The surface this binder covers, on an acylphosphatase from a Chloroflexota bacterium, takes in one face of a helix, the loops beside it and parts of nearby strands. It mixes nonpolar side chains with charged ones, several of them arginines. The binder is a helical miniprotein of 90 residues. Every structure and binding effect here comes from calculation, not experiment.

The target sequence: MERVTVRVRGRVQMVGYRVFAEMAAERIGGIVGMVRNLPDGSTVEVVAEGQRPALDELLEELRVGPAHALVRGVDVEWNVAEGGFDRFRTIY

The starting binder: SLEDKLKALAKKLLKEFKEEIQPQSADDERHVKIFAALLKHLVKRGPKEAEEEGMDPDDVYEMTRDEMMEIKSGMTAAIKEEQAERRAAQ

Structure prediction before any mutation:
Amino acid sequence: MERVTVRVRGRVQMVGYRVFAEMAAERIGGIVGMVRNLPDGSTVEVVAEGQRPALDELLEELRVGPAHALVRGVDVEWNVAEGGFDRFRTIY
Amino acid sequence: SLEDKLKALAKKLLKEFKEEIQPQSADDERHVKIFAALLKHLVKRGPKEAEEEGMDPDDVYEMTRDEMMEIKSGMTAAIKEEQAERRAAQ
Repeated sequence: MERVTVRVRGRVQMVGYRVFAEMAAERIGGIVGMVRNLPDGSTVEVVAEGQRPALDELLEELRVGPAHALVRGVDVEWNVAEGGFDRFRTIY
Repeated sequence: SLEDKLKALAKKLLKEFKEEIQPQSADDERHVKIFAALLKHLVKRGPKEAEEEGMDPDDVYEMTRDEMMEIKSGMTAAIKEEQAERRAAQ
């Protein structure tokens, strides 16, 4: 079990990015964590835990984003899973 | 029910979205399908959250409505900007 923290910068808020992340995590399976808009108005943060292959798939999806997002940069940090998630969901 | 209310709202918002963007290209039509899929996900998610999180269905409706409207607003703006750029390039 690993943890990935992803910060996606760009025109990524108000374009369905959080729902996109939820749908991707659900489709891939085996992923728990959260997605939220950061207060800066231009960054979406994802914290996800699962097996590395599933997280790699999620990360690939997040680098692209939904069709209306303009992803200008992606910061990725890997760590050991800490627990505390029971499903993947949007946090406010 | 919460699901019925969200389905009705999703149908209304999809209709408004189509009217606002007036699809003109294959890309525009694809965006309509994308928005419809996002709405469908939110209609399913709402009742699930209310049940699993023990949330008041009215609060879930309002939060889900706000998210649906946020997405509609952002996608409409992006698509209209793309449409305007196409017109200026012609």

At the start, the binder's second helix lies against target Val19, Glu22 and Met23 and reaches His68, Arg87 and Arg89. Its third helix meets target Arg11, Met14, Gly16, Arg18, His68 and Tyr92. Each round makes mutations in the working design, the best binder so far, and is judged against it.

Round 1 is His31Leu, in the second helix, where the histidine rests against target His68 and hydrogen bonds to it. Suppose we claim that this variant is the better binder. Agree or disagree?

Result: Disagree; predicted binding is about equal, and the working design stays. Leucine still touches target His68, though the hydrogen bond goes, as does binder Ile79's contact there. That bond seems to be worth little.

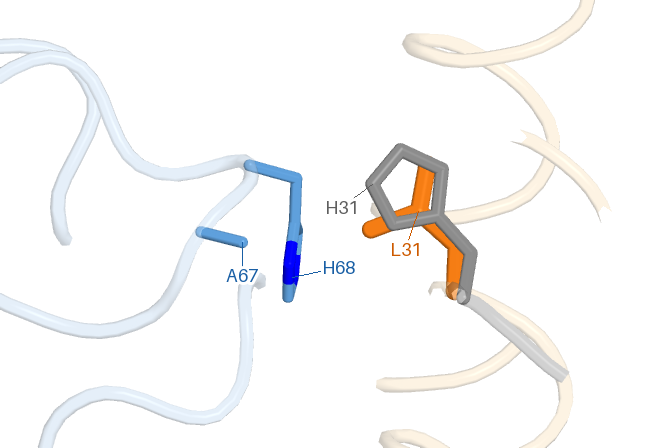
His31Leu beside target Ala67 and His68, with the old side chain gray, the new one orange and target residues blue. Each close-up shows one of several predicted models, with close polar atoms joined by dashes; the text counts only contacts that most of the models share.

Round 2 is Met75Phe, in the third helix, where the methionine leans on target His68. Is this variant going to bind worse?

Result: No, it is expected to bind about equally, so methionine stays. The ring reaches target Val15 as well as His68, but an added contact need not be an added benefit.

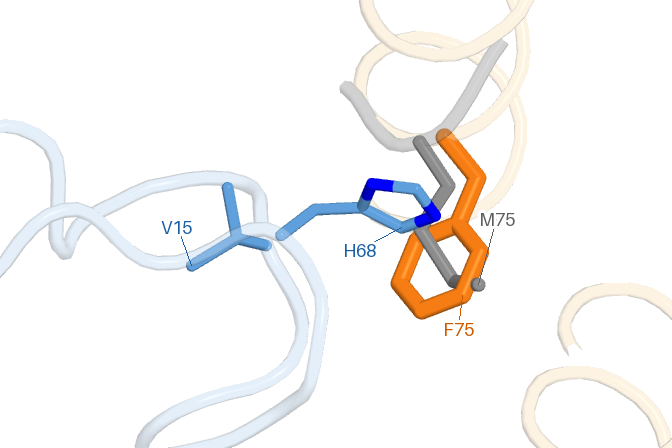
Met75Phe with target Val15 and His68.

Round 3 combines Arg45Tyr, Glu53Gln and Ala78Tyr. In the second helix, binder Arg45 forms a salt bridge with target Glu22, and binder Glu53 with target Arg87 and Arg89. In the third, Ala78 grazes target Arg11. Is this variant worse at binding than the working design?

Result: No, it is computed to be equivalent, and we leave it behind. The binder shifts, and its His31 and Ile79 leave target His68. Binder Tyr45 has no lasting partner, but Gln53 hydrogen bonds to the backbone of target Tyr92, and Tyr78 lies against target Ala67 and His68. Binder Glu52 also picks up target Arg89. Gains and losses plausibly cancel.

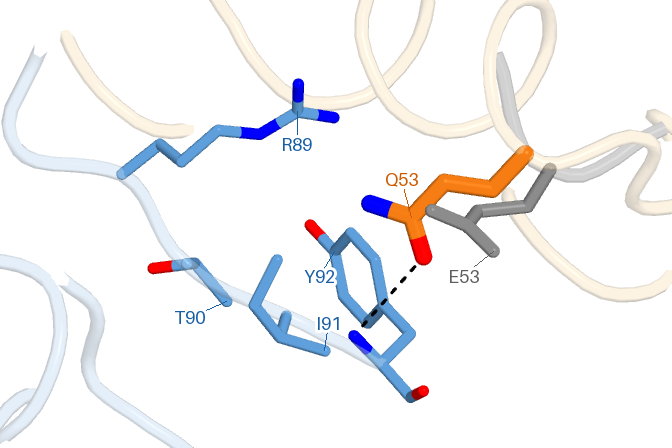
Glu53Gln near target Arg89, Thr90, Ile91 and Tyr92, with the old binder laid onto the new pose.

Round 4 pairs Glu53Asp with Ile71Phe. The glutamate bridges to target Arg87 and Arg89, and the isoleucine, in the third helix, sits on target Gly16. Would you say these mutations raise binding?

Result: They don't; they lower predicted binding and are dropped. No reliable placement emerges for the binder. Aspartate may fall short of the arginines, or the ring may crowd the target's backbone, but we cannot separate the two.

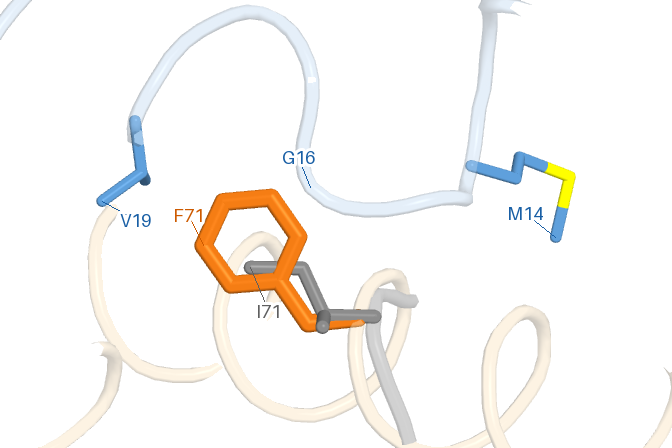
Ile71Phe with target Met14, Gly16 and Val19.

Round 5 is His31Gly, removing the side chain that touches and hydrogen bonds to target His68. Which label fits: beneficial, detrimental or neutral?

Result: Beneficial, by a large predicted margin, and this becomes the working design. Glycine hardly reaches target His68, so added contacts do not explain the gain. Since leucine here changes little, perhaps either bulky side chain gets in the way of the target's loop.

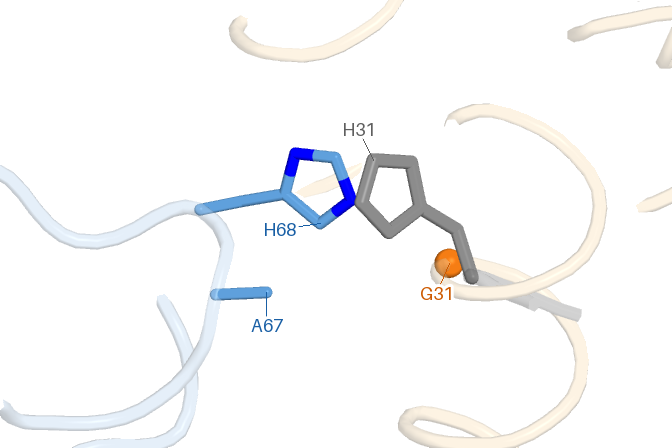
His31Gly with target Ala67 and His68.

Round 6 brings Leu38Phe, Leu42Ala and Gly74Tyr. Both leucines, in the second helix, press on target Val19, while the glycine, in the third, skims target Met14 and Val15. The claim is that this variant binds better. Agree or disagree?

Result: Disagree; it is predicted to bind far worse and is set aside. Its position on the target is uncertain. Alanine may leave a gap, or tyrosine may lack room, but no single mutation can take the blame.

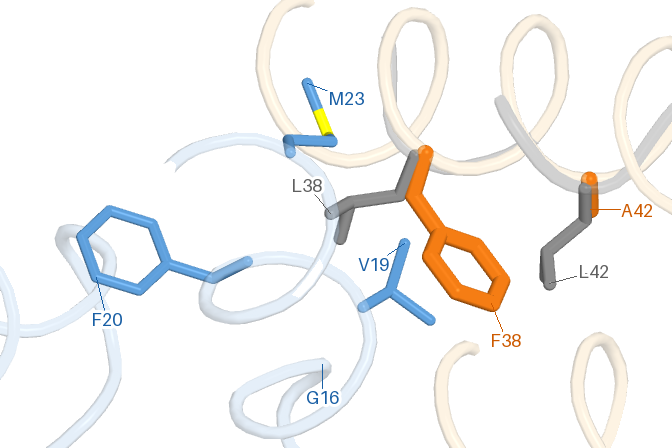
Leu38Phe and Leu42Ala laid onto the earlier pose, with target Gly16, Val19, Phe20 and Met23.

Round 7 brings Lys44Leu, Ala78Gly and Glu81Asp. The lysine, in the second helix, has no regular target partner. In the third helix, the alanine now brushes target Arg11 and His68, and the glutamate only just reaches Arg11. Is this variant going to bind worse?

Result: Yes, far worse by prediction, and it is not kept. No dependable complex emerges, and such light contacts hardly explain the drop. Glycine and aspartate both favor helices less than the residues they replace, so the third helix may suffer.

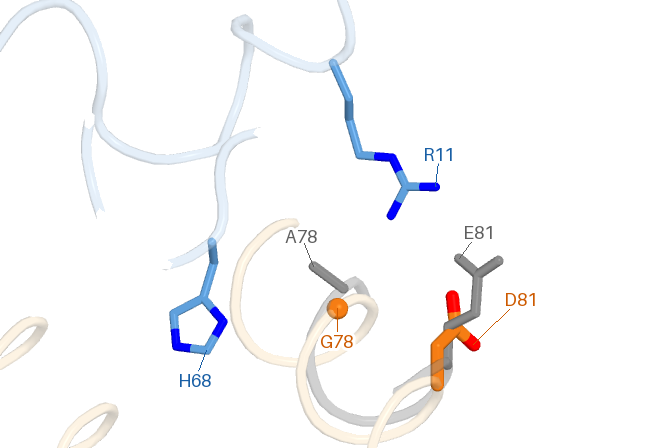
Ala78Gly and Glu81Asp with target Arg11 and His68.

Round 8 is Leu42Trp alone, replacing a leucine that rests on target Val19. Is this variant a worse binder than the working design?

Result: Yes, its modelled binding is far worse, so leucine stays. There is no trustworthy arrangement to inspect, but the large indole probably cannot fit where leucine meets the target's helix.

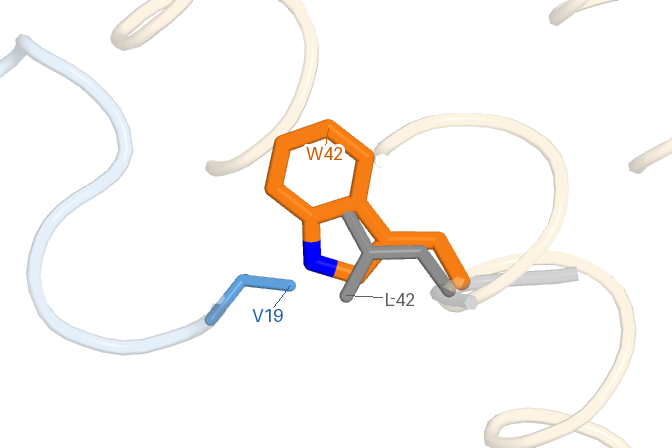
Leu42Trp with target Val19.

Round 9 is Gly74Leu, at the glycine that lightly touches target Met14 and Val15. Does it raise binding?

Result: It doesn't; predicted binding falls sharply, and we keep glycine. The binder finds no convincing seat. Together with the tyrosine variant in round 6, this suggests that the helix passes too close to the target's loop for a large side chain.

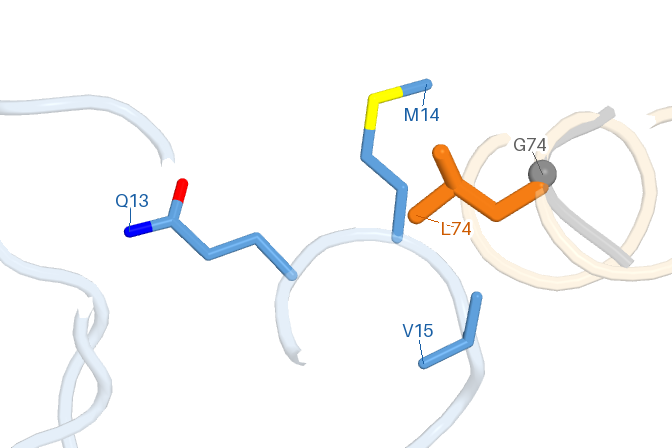
Gly74Leu laid onto the earlier pose, with target Gln13, Met14 and Val15.

Round 10 pairs Leu38Phe with Ala78Val. The leucine contacts target Val19, and the alanine grazes target Arg11 and His68. Beneficial, detrimental or neutral?

Result: Beneficial in the prediction, and both mutations enter the working design. Binder Phe38 spreads across target Gly16, Val19, Phe20, Met23 and Pro66, while Val78 settles against target Arg11 and His68. That histidine gains contact with binder Met75 and loses a hydrogen bond from binder Glu82. An aromatic ring filling a nonpolar hollow is an appealing explanation, though valine may contribute. The drop in round 6 now seems more likely to come from the mutations at binder positions 42 and 74.

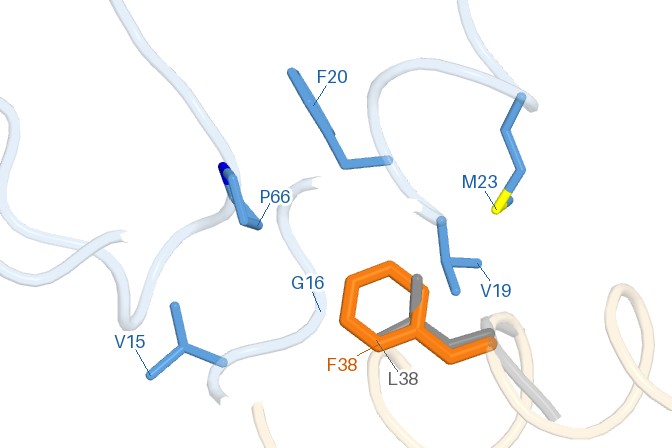
Leu38Phe with target Val15, Gly16, Val19, Phe20, Met23 and Pro66.

Round 11 is Ile34Gln, in the second helix, where the isoleucine just reaches target Ala67 and His68. Someone claims that glutamine makes a better binder. Agree or disagree?

Result: Disagree; computed binding is about the same, and isoleucine stays. Glutamine touches target Pro66 and hydrogen bonds to the backbone of Ala67, and binder Glu82 engages target Arg11 and His68. However, binder Glu67 loses its salt bridge to target Arg18, and binder Met75 and Val78 leave target His68. It looks like an even trade.

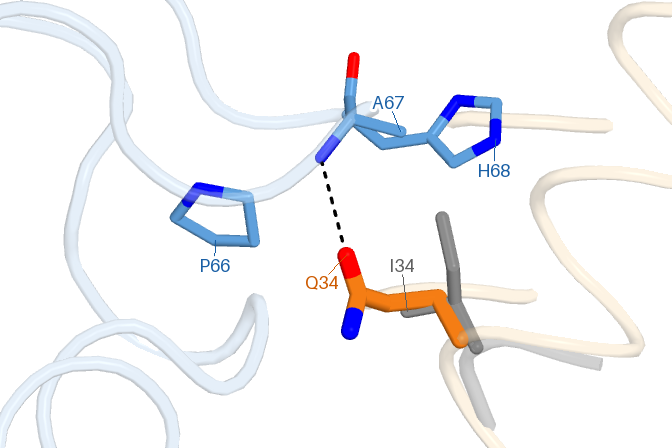
Ile34Gln with target Pro66, Ala67 and His68.

Round 12 combines Lys48Ser, Glu49Leu and Met63Ala. The first two residues, in the second helix, make no lasting target contact, while the methionine, in the third, lies against target Tyr92. Is this variant going to bind worse?

Result: Yes, it is expected to bind worse and is dropped. Serine hydrogen bonds to target Arg89 and leucine leans on the same arginine, but alanine no longer holds target Tyr92. Losing that packing may outweigh the gains, though this round does not isolate it.

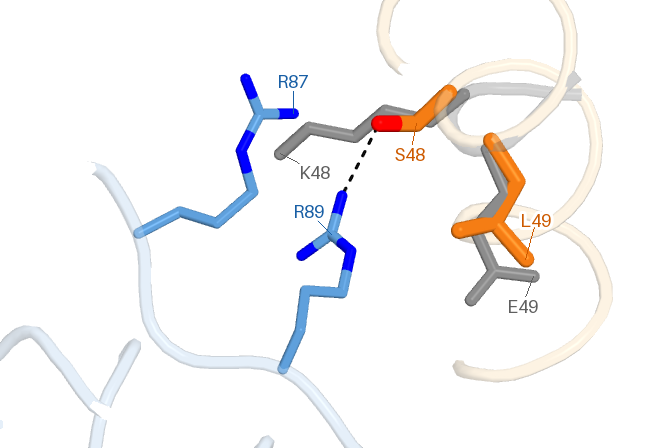
Lys48Ser and Glu49Leu with target Arg87 and Arg89.

Round 13 pairs Phe38Arg with Glu52Asp. The ring contacts target Gly16, Val19, Phe20, Met23 and Pro66, and the glutamate, in the second helix, forms a salt bridge with target Arg87. Is this variant worse at binding than the working design?

Result: Yes, far worse as modelled, so neither mutation is kept. Aspartate preserves the salt bridge. Arginine hydrogen bonds to the backbone of target Val15 and still touches Gly16 and Val19, but gives up Phe20, Met23 and Pro66. A charge in this nonpolar hollow is the likelier cause, and binder Arg45's new contacts with target Glu22 and Thr90 do not rescue the variant.

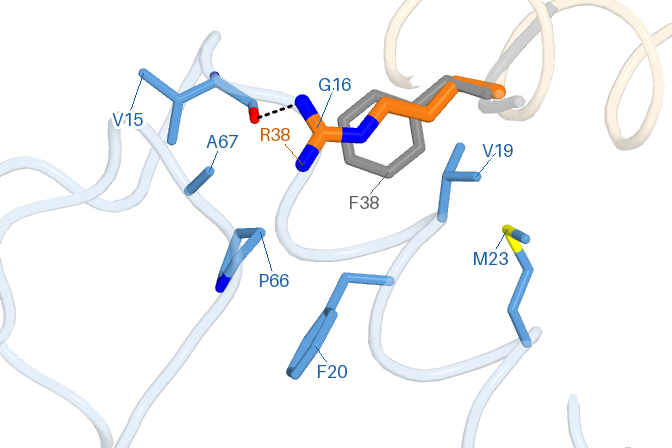
Phe38Arg with target Val15, Gly16, Val19, Phe20, Met23, Pro66 and Ala67.

Round 14 is Leu42Asn, putting a polar amide in place of the leucine on target Val19. Would you say it raises binding?

Result: It doesn't; it greatly lowers predicted binding, and leucine remains. Asparagine finds no stable partner and the binder shifts. Its Glu67 loses a hydrogen bond to target Tyr92, and its Met75 and Val78 come off target His68. With the alanine and tryptophan variants, this suggests that the position needs both nonpolar character and a moderate size.

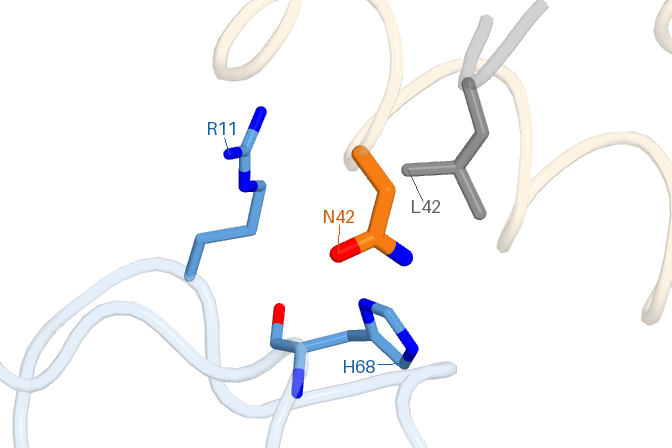
Leu42Asn, with the old binder laid onto the new pose and target Arg11 and His68 drawn.

Round 15 brings Phe38Leu, Ile71Arg and Val78Trp. The phenylalanine occupies the hollow by target Val19, the isoleucine covers target Gly16, and the valine meets target Arg11 and His68. Which label do you choose: beneficial, detrimental or neutral?

Result: Detrimental, with a large predicted loss, and the working design stands. The binder cannot be placed with any assurance. Less filling of the hollow, a charge against the target's loop and tryptophan's bulk could each contribute.

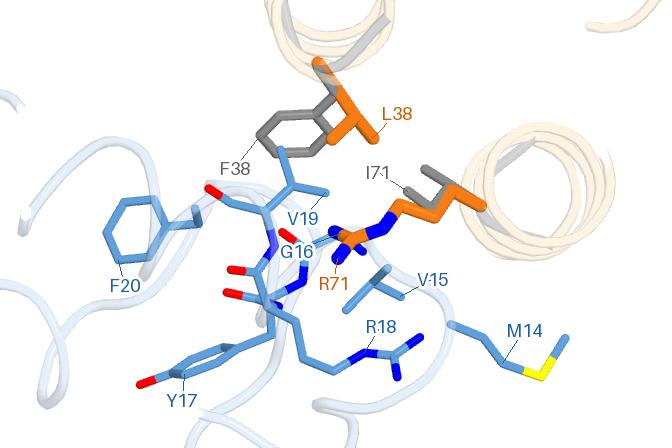
Ile71Arg and Phe38Leu laid onto the earlier pose, with target Met14 through Phe20.

Round 16 brings Ile34Thr, Pro47Val and Val78Ala. The isoleucine skims target Ala67 and His68, the proline sits in the second helix without a regular target partner, and the valine rests on target Arg11 and His68. The claim is that this variant is the better binder. Agree or disagree?

Result: Agree, it is predicted to bind better, and all three mutations carry forward. Threonine nestles against target Ala67, the new valine has no steady partner, and alanine only grazes target Arg11 and His68. The backbone of binder Asp27 now hydrogen bonds to target His68, and binder Glu82 engages target Arg11 and His68. Binder Glu52 loses its salt bridge to target Arg87, and binder Met75 its contact with target His68. A better fit at the loop may help, as may removing proline from a helix, but the credit cannot be divided.

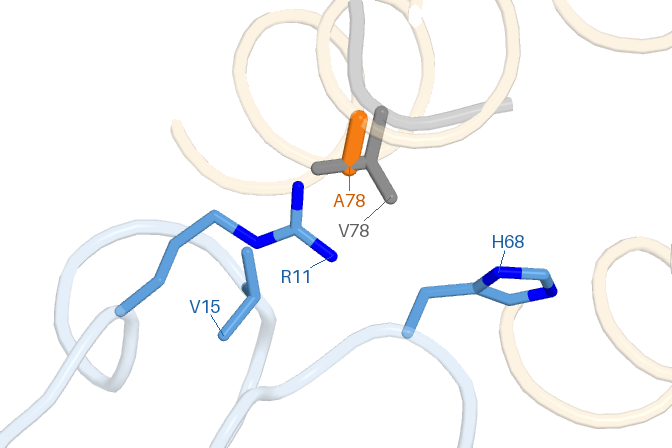
Val78Ala with target Arg11, Val15 and His68.

Round 17 combines Lys5Ala and Lys18Ala, in the first helix, with Met55Glu, in a loop. None of the old residues keeps a contact with the target. Is this variant going to bind worse?

Result: No, about equally by prediction, and the working design is unchanged. The new residues have no lasting target contacts either, which probably explains the indifference.

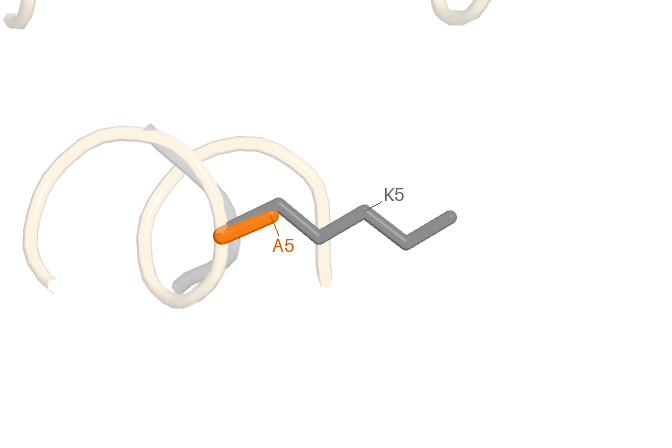
Lys5Ala, with no target residue close enough to be drawn.

The best design overall is the one from round 16, predicted to bind far better than the start and with a confidently modelled interface. It carries His31Gly, Ile34Thr, Leu38Phe and Pro47Val, with position 78 back at its original alanine.

Its sequence: SLEDKLKALAKKLLKEFKEEIQPQSADDERGVKTFAAFLKHLVKRGVKEAEEEGMDPDDVYEMTRDEMMEIKSGMTAAIKEEQAERRAAQ

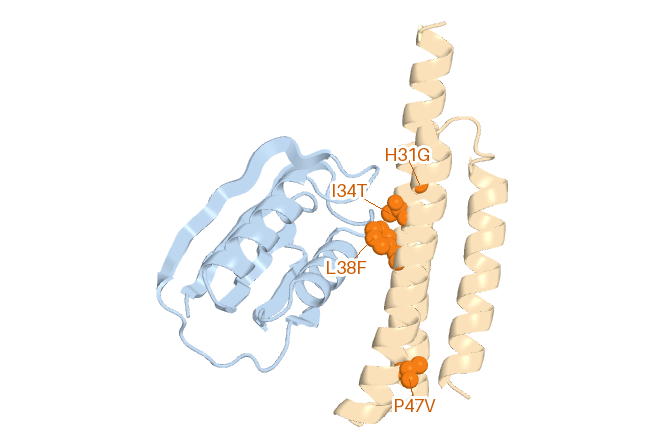
The whole final complex, with the target pale blue, the binder pale orange and side chains that differ from the start as orange spheres.

So what does this target want from a binder? The predictions favor a fitted nonpolar center: binder Phe38 in the hollow formed by target Gly16, Val19, Phe20, Met23 and Pro66, binder Leu42 on target Val19, and binder Ile71 over target Gly16. They favor glycine at binder positions 31 and 74, where the target's loops seem to need room. Binder Thr34, Val47 and Ala78 are favored as a set.

Around that center, the favored model matches charges, although these pairs are not tested singly. Binder Glu53 meets target Arg87 and Arg89, binder Glu67 and Glu70 meet target Arg18, and binder Glu81 and Glu82 meet target Arg11. Binder Lys44 and Arg45 answer target Glu26 and Glu22, while binder Met63 lies against target Tyr92.

In the binder, the predictions most clearly disfavor a very large or polar residue at position 42 and bulk at 74. On the weaker evidence of combined mutations, they also discourage a charge at 38, a ring or charge at 71, trimming 42 or 63 to alanine, and residues that weaken the helix at 78 and 81.